# Reshaping a nanobody against a Chloroflexota monooxygenase

The starting design is a 122-residue nanobody that sits against strands, helices and loops of its target, an antibiotic biosynthesis monooxygenase from Chloroflexota.

Target: MKVAISHTKVKPDKRAEIDAAGKRVLEALERERPQGILYAVCPLPDGENFVTLLVTDDGVDNPLLALPEYRAFAENFKTWIAEPPTAEQLTAASSYRSF

Starting nanobody: QVQLQESGGGLVQPGGSLRLSCAASGYTFGVSTMNWVRQAPGEGREWVSGIIWDLGLTYYADSVKGRFTIARDNVKNTLYLLMDSLKSDDTAVYYCARQRGARSPSMENMYWGQGTQVTVSS

Folding the sequences together gives this model.
């Protein structure tokens, strides 16, 4: 199980655009229902920072780039960020899921 | 244990194009962020562009938006910076750099390559 976590600061005037694009990605995920992943985009209370979590089961390739809605999100990402993001890939020692 | 080697720099006229390459060994690009950072003569290092590899997300400094494109080749384990519409202000040593995890962006939190010189001059 691989865990990718990223931290992104965005331009405040882009927040509505980011939220709308994120909703379209969620709708695409609910449509396609790719197996073996968990994807969460978490705005922090300050309204300017996001933490993004992508969990993939062993042997599962990240399916997000196969979604046209995610490609559109990715194309616009560079216009939304205020500074370079950070990211890290981790391996879970233990995990539990009920959803 | 991470080794990064840049190439592709050179002398080019204003308006010209270059492609920089960064080869990595001892490290698979499927982990964390990779960045291009530049240092002009007598200046500090300036962030240029980057990619969040696992998420496939790219980003750019405002000074290079629309002119530079970051790209990757997972088969060759290589990061690229495609530079179009070059200006004299783009003259610098360009470094390939890897962020050390999800900590705040900082020049102290990077693994660095050797650098490749780009000179934009008529």
């Amino acid at each position: 199980m691989k865990v990718a976590i990223s931290h992104t600061k965005v331009k405040p005037d882009k927040r509505a655009e980011i939220d709308a694009a994120g909703k379209r990605v969620l709708e695409a995920l609910e449509r396609e229902r790719p197996q073996g992943i968990l994807y969460a985009v978490c705005p922090l209370p300050d309204g300017e920072n996001f933490v993004t979590l992508l969990v993939t089961d062993d042997g599962v390739d990240n399916p997000l780039l196969a979604l046209p809605e995610y490609r559109a999100f990715a194309e616009n990402f560079k216009t939304w960020i205020a500074e370079p993001p950070t990211a890290e890939q981790l391996t879970a020692a233990s995990s539990y899921r009920s959803f | 244990q991470v080794q990064l080697q840049e190439s592709g720099g050179g002398l080019v006229q204003p308006g010209g194009s270059l492609r920089l390459s960064c080869a990595a060994s001892g490290y698979t690009f499927g982990v964390s962020t990779m960045n291009w950072v530049r240092q002009a003569p007598g200046e500090g290092r300036e962030w240029v562009s980057g990619i969040i590899w696992d998420l496939g997300l790219t980003y750019y400094a405002d000074s290079v938006k629309g002119r530079f494109t970051i790209a990757r080749d997972n088969v060759k384990n290589t990061l690229y910076l495609l530079m179009d519409s070059l200006k004299s202000d783009d003259t610098a040593v360009y470094y390939c750099a890897r962020q050390r995890g999800a900590r705040s962006p900082s020049m102290e939190n990077m693994y660095w390559g050797q650098g490749t010189q780009v000179t934009v001059s008529s």

Numbering runs sequentially along each chain, not by an antibody scheme. The structures are modeled, so every effect on binding is a prediction rather than a measurement.

Of the binder's three recognition loops, CDR2 makes the broadest contact. Its I52, L55, L57 and Y59 cover a largely nonpolar target surface that includes L54, F73, F77, I81 and P85, while its D54 hydrogen-bonds to target N62 and Q89. CDR1 and CDR3 meet the strand around target T86, and framework W47 rests on target P84.

Each mutant is built from the best design so far, called the reference, and compared with it. All swaps are in the binder.

## 1. What does Y59→F do in CDR2?

Result: The mutant is predicted to bind more weakly, and the starting design remains the reference. Y59 lies against target F77, I81, P84 and P85. Phenylalanine keeps the ring and loses only the hydroxyl, yet the mutant cannot be placed reliably. The contacts do not explain why.

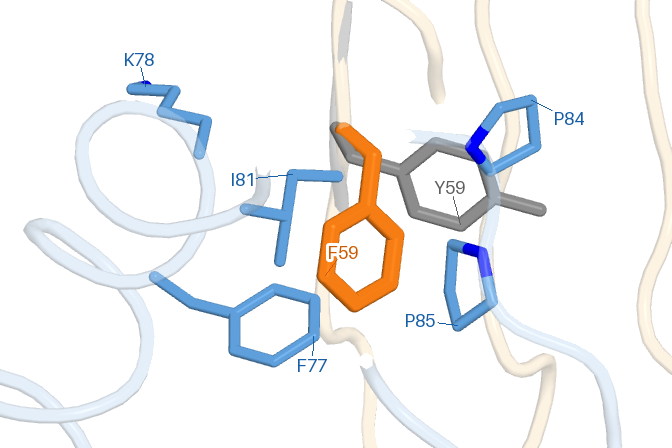
Y59→F overlaid on the earlier pose, with the old side chain gray, the new one orange, and target F77, I81, P84 and P85 blue. These views use one predicted model apiece and draw its polar contacts as dashes; some don't hold up in repeat predictions, and the text doesn't count them.

## 2. How does L55→G in CDR2 fare?

Result: Predicted binding is weaker, so the swap is dropped. L55 touches target L54, and its backbone hydrogen-bonds to target Y70. Glycine removes the nonpolar side chain and frees the backbone, either of which may explain the uncertain binding position.

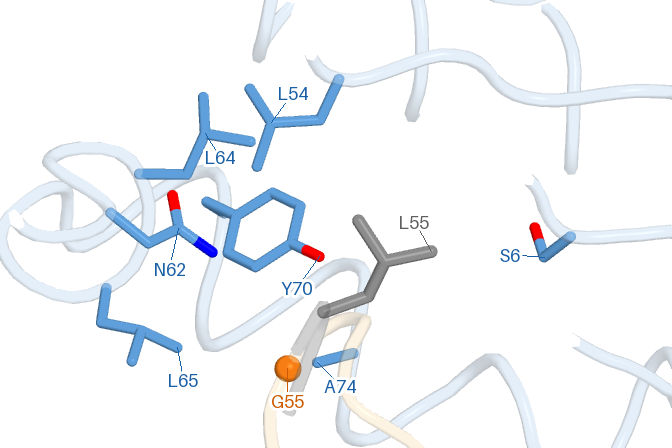
L55→G beside target L54, N62 and Y70.

## 3. What follows from T58→R/S104→R in CDR2 and CDR3?

Result: This mutant is predicted to bind more weakly, and neither swap stays. T58 only grazes target F77 and K78, as S104 does target T86. With two long, positive side chains in their place, no dependable complex emerges. Bulk or charge at either site could be responsible.

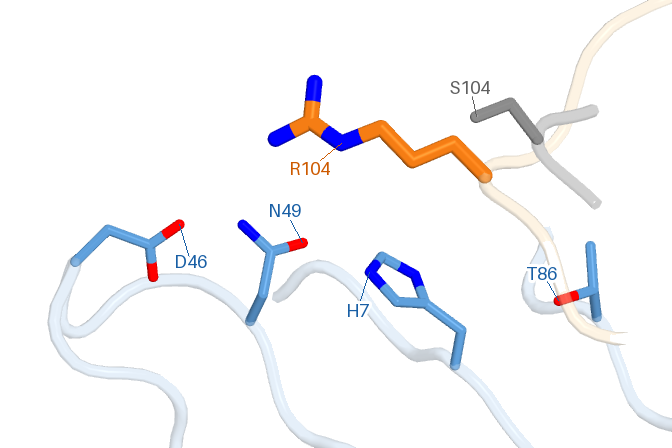
S104→R near target H7, D46, N49 and T86.

## 4. What about Y59→M/A102→V/R103→K in CDR2 and CDR3?

Result: Predicted binding is weaker, and the reference stands. Methionine replaces the ring lying on target F77, I81, P84 and P85. The other swaps alter residues whose backbones hydrogen-bond to target T86 and, for A102, target E88. The mutant's placement is unclear, and no single swap can be blamed.

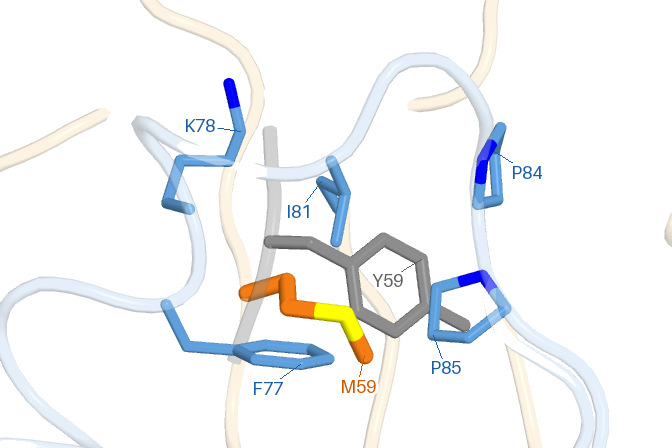
Y59→M among target F77, I81, P84 and P85.

## 5. What does M110→F do in CDR3?

Result: The mutant is predicted to bind more tightly and becomes the reference. Neither residue keeps contact with the target. Elsewhere, binder D54 gains a salt bridge to target K2 and binder Q99 a hydrogen bond to the backbone of target A87, while binder T33 loses its contact with A87. The effect seems indirect, perhaps because the more rigid ring helps position CDR3.

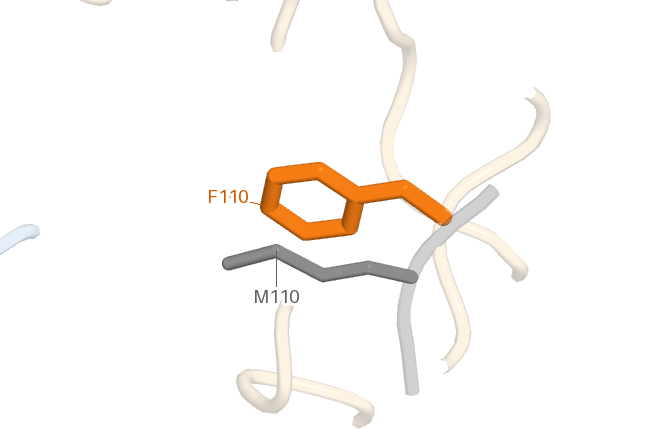
M110→F, with no target residue near enough to show.

## 6. How does CDR2 respond to I52→V/L57→V/Y59→R?

Result: Predicted binding is far weaker, and all three swaps are discarded. I52 touches target S6 and P85, L57 covers target F73, A74 and F77, and Y59 covers the adjoining nonpolar patch. Shortening two side chains and adding a charge probably suits this greasy surface poorly, and no clear binding arrangement remains.

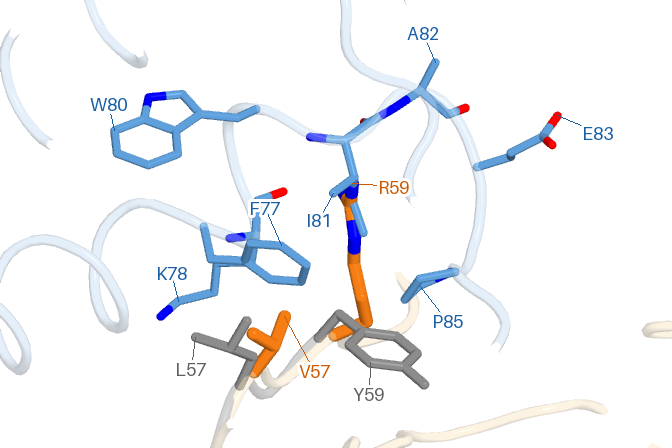
L57→V/Y59→R overlaid on the earlier pose, near target F77, K78, I81 and P85.

## 7. What comes of G30→T/V31→Q/L55→T in CDR1 and CDR2?

Result: The mutant is predicted to bind much more weakly and is set aside. In the reference, G30 brushes target Q89, V31 pairs with it backbone to backbone, and L55 leans on target T52 and L54. The new complex is too uncertain to read, but added bulk in CDR1 or a shorter, polar residue at 55 could disturb these contacts.

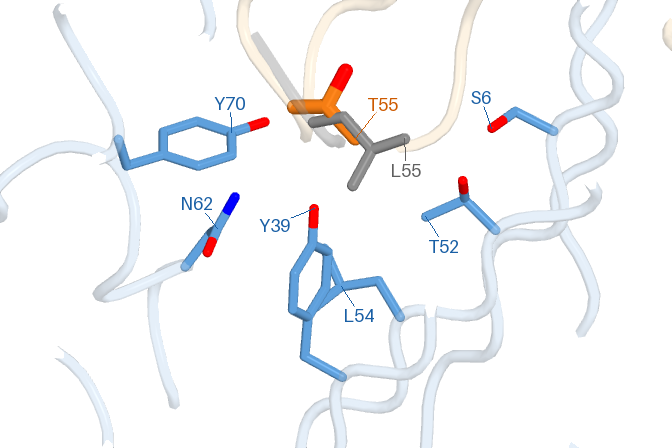
L55→T beside target T52, L54 and Y70.

## 8. What does L55→G do in CDR2 with F110 present?

Result: Predicted binding is far weaker, so leucine stays. Glycine cannot fill the space against target T52 and L54, and the nanobody again has no trustworthy position. This swap has now lost on its own in two backgrounds, suggesting that the loop depends on leucine's bulk or its more restricted backbone.

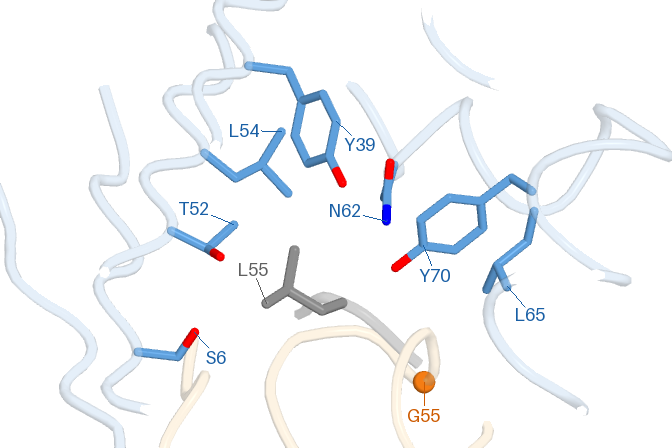
L55→G overlaid on the earlier pose, near target T52, L54 and Y70.

## 9. How does R103→G/S104→P in CDR3 fare?

Result: The pair gives much weaker predicted binding and is not kept. R103 only skims target T86 and S104 has no lasting contact, so contacts do not explain the loss of a reliable fit. A flexible glycine beside a constrained proline may reshape the loop.

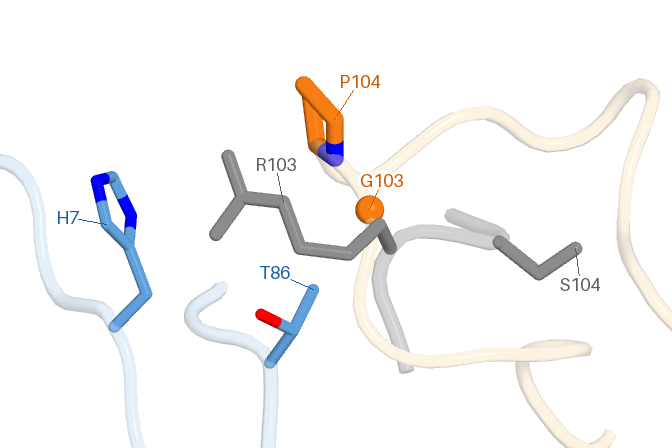
R103→G/S104→P near target H7 and T86.

## 10. What follows from F29→D/P105→F in CDR1 and CDR3?

Result: Predicted binding is stronger, and both swaps join F110 in the reference. F29 has no stable target contact, whereas D29 lightly touches target Q89. Position 105 shifts from target T86 to P84, whose ring is a good partner for an aromatic side chain. The D54 salt bridge and Q99 hydrogen bond from mutant 5 disappear, as does binder A102's contact with target E88. Either swap, or both, could supply the gain.

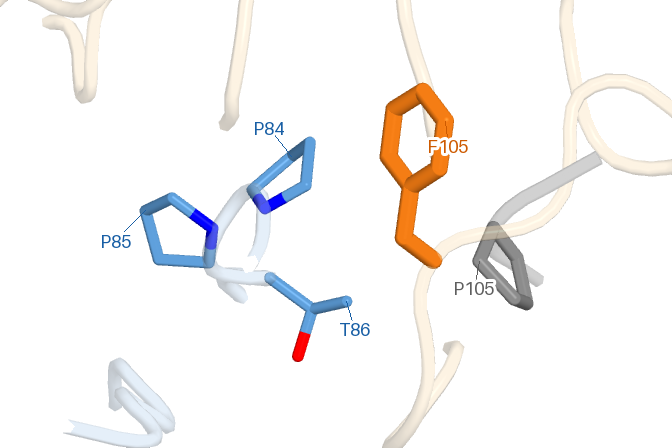
P105→F beside target P84, P85 and T86.

## 11. What does G56→Y/L57→D do in CDR2?

Result: This mutant is predicted to bind far more weakly, leaving the reference unchanged. G56 sits just within reach of target L65 and A74, and L57 covers target F73, A74 and F77. Tyrosine may crowd the site, and burying aspartate on a nonpolar helix face is probably costly. The modeled complex is unreliable.

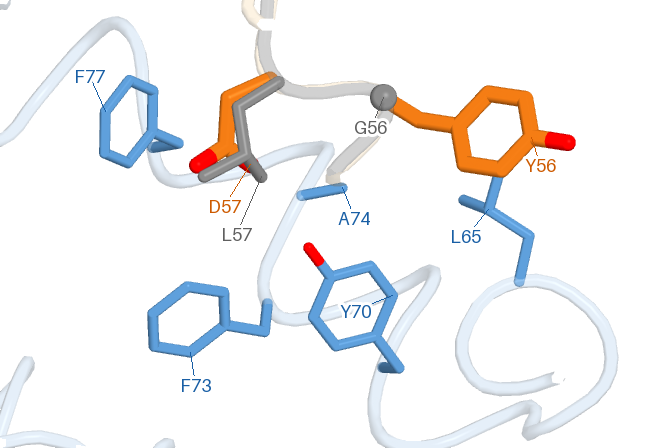
G56→Y/L57→D overlaid on the earlier pose, near target L65, F73, A74 and F77.

## 12. What about L55→I/R98→Q/R103→K in CDR2 and CDR3?

Result: Predicted binding is much weaker, and the swaps are dropped. I55 keeps the backbone hydrogen bond to target Y70 but loses leucine's contacts with target T52 and L54. R103 lies on target H7 and bonds through its backbone to target T86, while K103 merely brushes both. Position 98 has no regular contact either way. Even similar side chains appear to fit differently, though their separate costs are unknown.

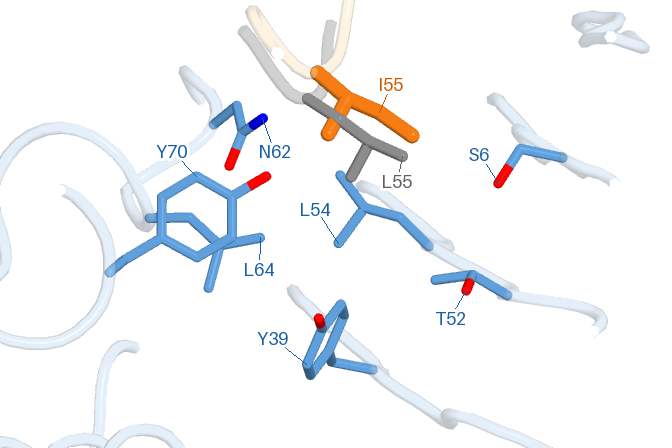
L55→I beside target T52, L54 and Y70.

## 13. How does L55→N/F105→L in CDR2 and CDR3 turn out?

Result: The mutant is predicted to bind far more weakly, so the reference holds. Asparagine brings a polar amide to the spot where leucine meets target T52 and L54, and L105 lacks the ring that rests on target P84. Either change might explain why no convincing fit is found.

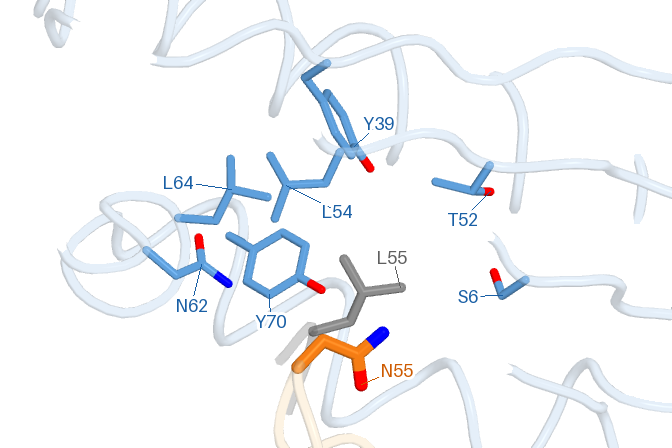
L55→N near target T52, L54, N62 and Y70.

## 14. What comes of I52→N/R103→S in CDR2 and CDR3?

Result: Predicted binding is far weaker, and neither swap is retained. I52 nestles against target S6, F77 and P85, a mostly nonpolar setting that probably disfavors asparagine. Serine lacks the reach that brings R103 onto target H7. The mutant's own contacts cannot be assigned with confidence.

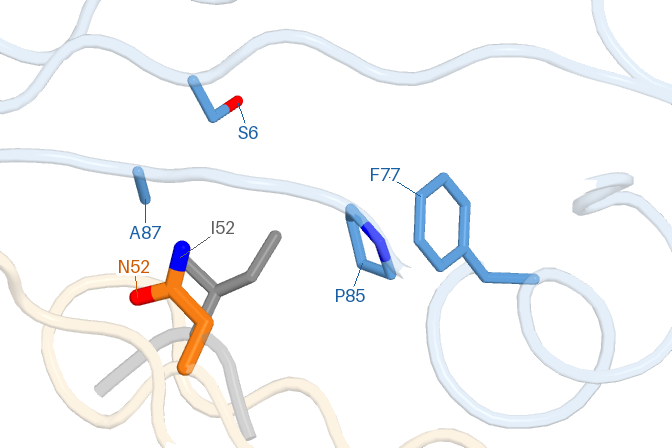
I52→N among target S6, F77, P85 and A87.

## 15. What does T33→V/W53→T/Y59→F do in CDR1 and CDR2?

Result: The mutant is predicted to bind more tightly, and all three swaps enter the reference. V33 trades a hydroxyl for a methyl and touches nonpolar target A87 as well as T86. Position 53 has no persistent contact before or after. F59 keeps target I81, P84 and P85 but loses F77.

Nearby, binder V31 gains a backbone hydrogen bond to target Q89, and binder I52 and D54 settle against target A87 and N62, respectively. Binder L55 loses contact with target L54. Since Y59→F alone loses in mutant 1, its companions or the changed background may account for the difference.

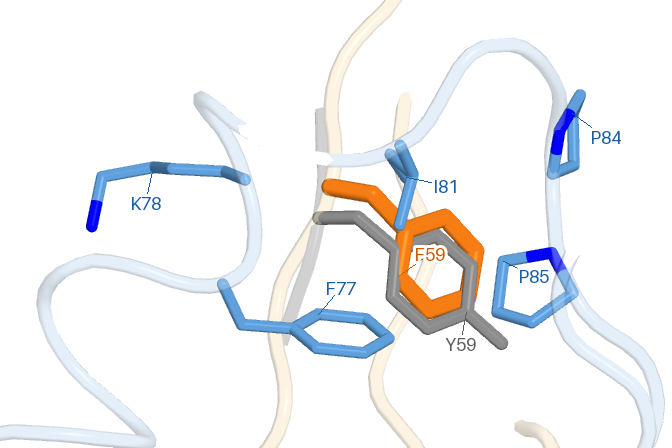
Y59→F among target F77, I81, P84 and P85.

## 16. How does D54→Y in CDR2 fare?

Result: Predicted binding is weaker, so aspartate stays. Y54 keeps the contacts with target N62, reaches target K2, L54 and T56, and hydrogen-bonds to T56 and the backbone of target V60. Binder V31 also gains target A87 and E88, while binder D29 loses a backbone hydrogen bond to target Q89. The broader contact does not explain the outcome, though that lost bond or aspartate's charge may matter.

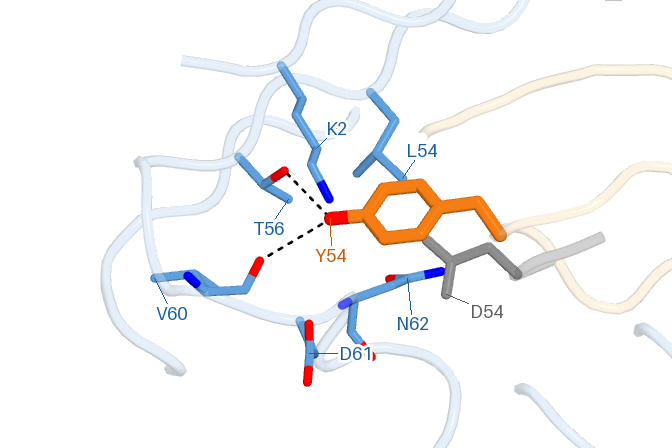
D54→Y near target K2, L54, T56, V60 and N62.

## 17. What follows from V33→M/G101→K/F105→R in CDR1 and CDR3?

Result: The mutant is predicted to bind much more weakly and is not kept. Position 33 moves from target T86 and A87 to P85, and K101 loses glycine's faint touch on target E88. R105 replaces the ring contact on target P84 with hydrogen bonds to its backbone and to target H7, contact with target T86 and a salt bridge to target E83. Binder D54 also sits less snugly on target N62. The new polar bonds may not repay the lost nonpolar fit.

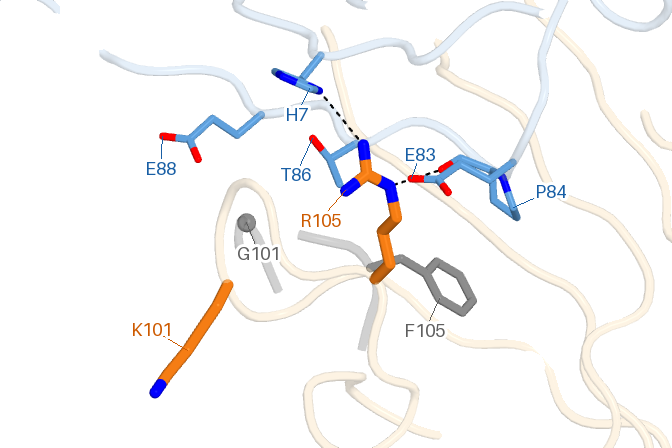
G101→K/F105→R near target H7, E83, P84, T86 and E88.

## Which design comes out ahead?

Mutant 15 is the best overall and is predicted to bind far more tightly than the start, with a confidently modeled interface. It carries F29→D/T33→V/W53→T/Y59→F/P105→F/M110→F.

Final nanobody: QVQLQESGGGLVQPGGSLRLSCAASGYTDGVSVMNWVRQAPGEGREWVSGIITDLGLTFYADSVKGRFTIARDNVKNTLYLLMDSLKSDDTAVYYCARQRGARSFSMENFYWGQGTQVTVSS

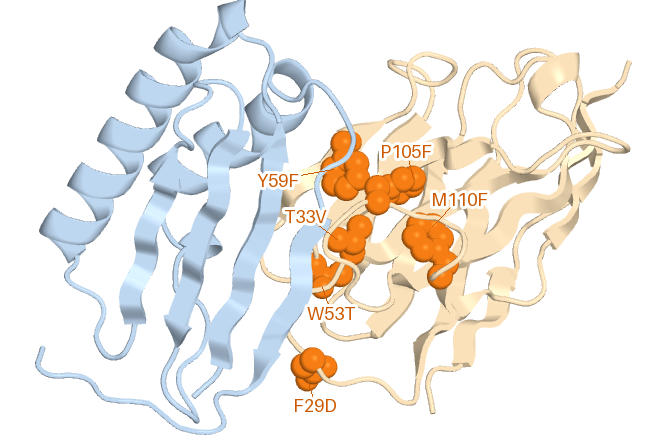
The final complex, with the target pale blue, the binder pale orange and side chains that differ from the start as orange spheres.

## What does this target want from a binder?

The predictions favor a nonpolar core in CDR2: I52 on target P85 and A87, L57 on target F73, A74 and F77, and an aromatic ring at 59 over target I81, P84 and P85. Binder W47 and F105 add rings against target P84, and compact V33 fits target T86 and A87.

Around that core, they favor backbone hydrogen bonds from binder D29 and V31 to target Q89, from D54 to target N62, and from L55 to target Y70. Aspartate is preferred to tyrosine at 54, and phenylalanine to methionine at 110, away from the interface. Leucine is favored at 55 even though its side-chain contacts fade in the final model, since every mutant replacing it has weaker predicted binding.

The predictions argue against glycine at 55 and, on the evidence of combined swaps only, against shortening the nonpolar core, putting polar or charged groups into it, or placing glycine and proline at 103 and 104. Extra hydrogen bonds and salt bridges do not by themselves ensure stronger predicted binding.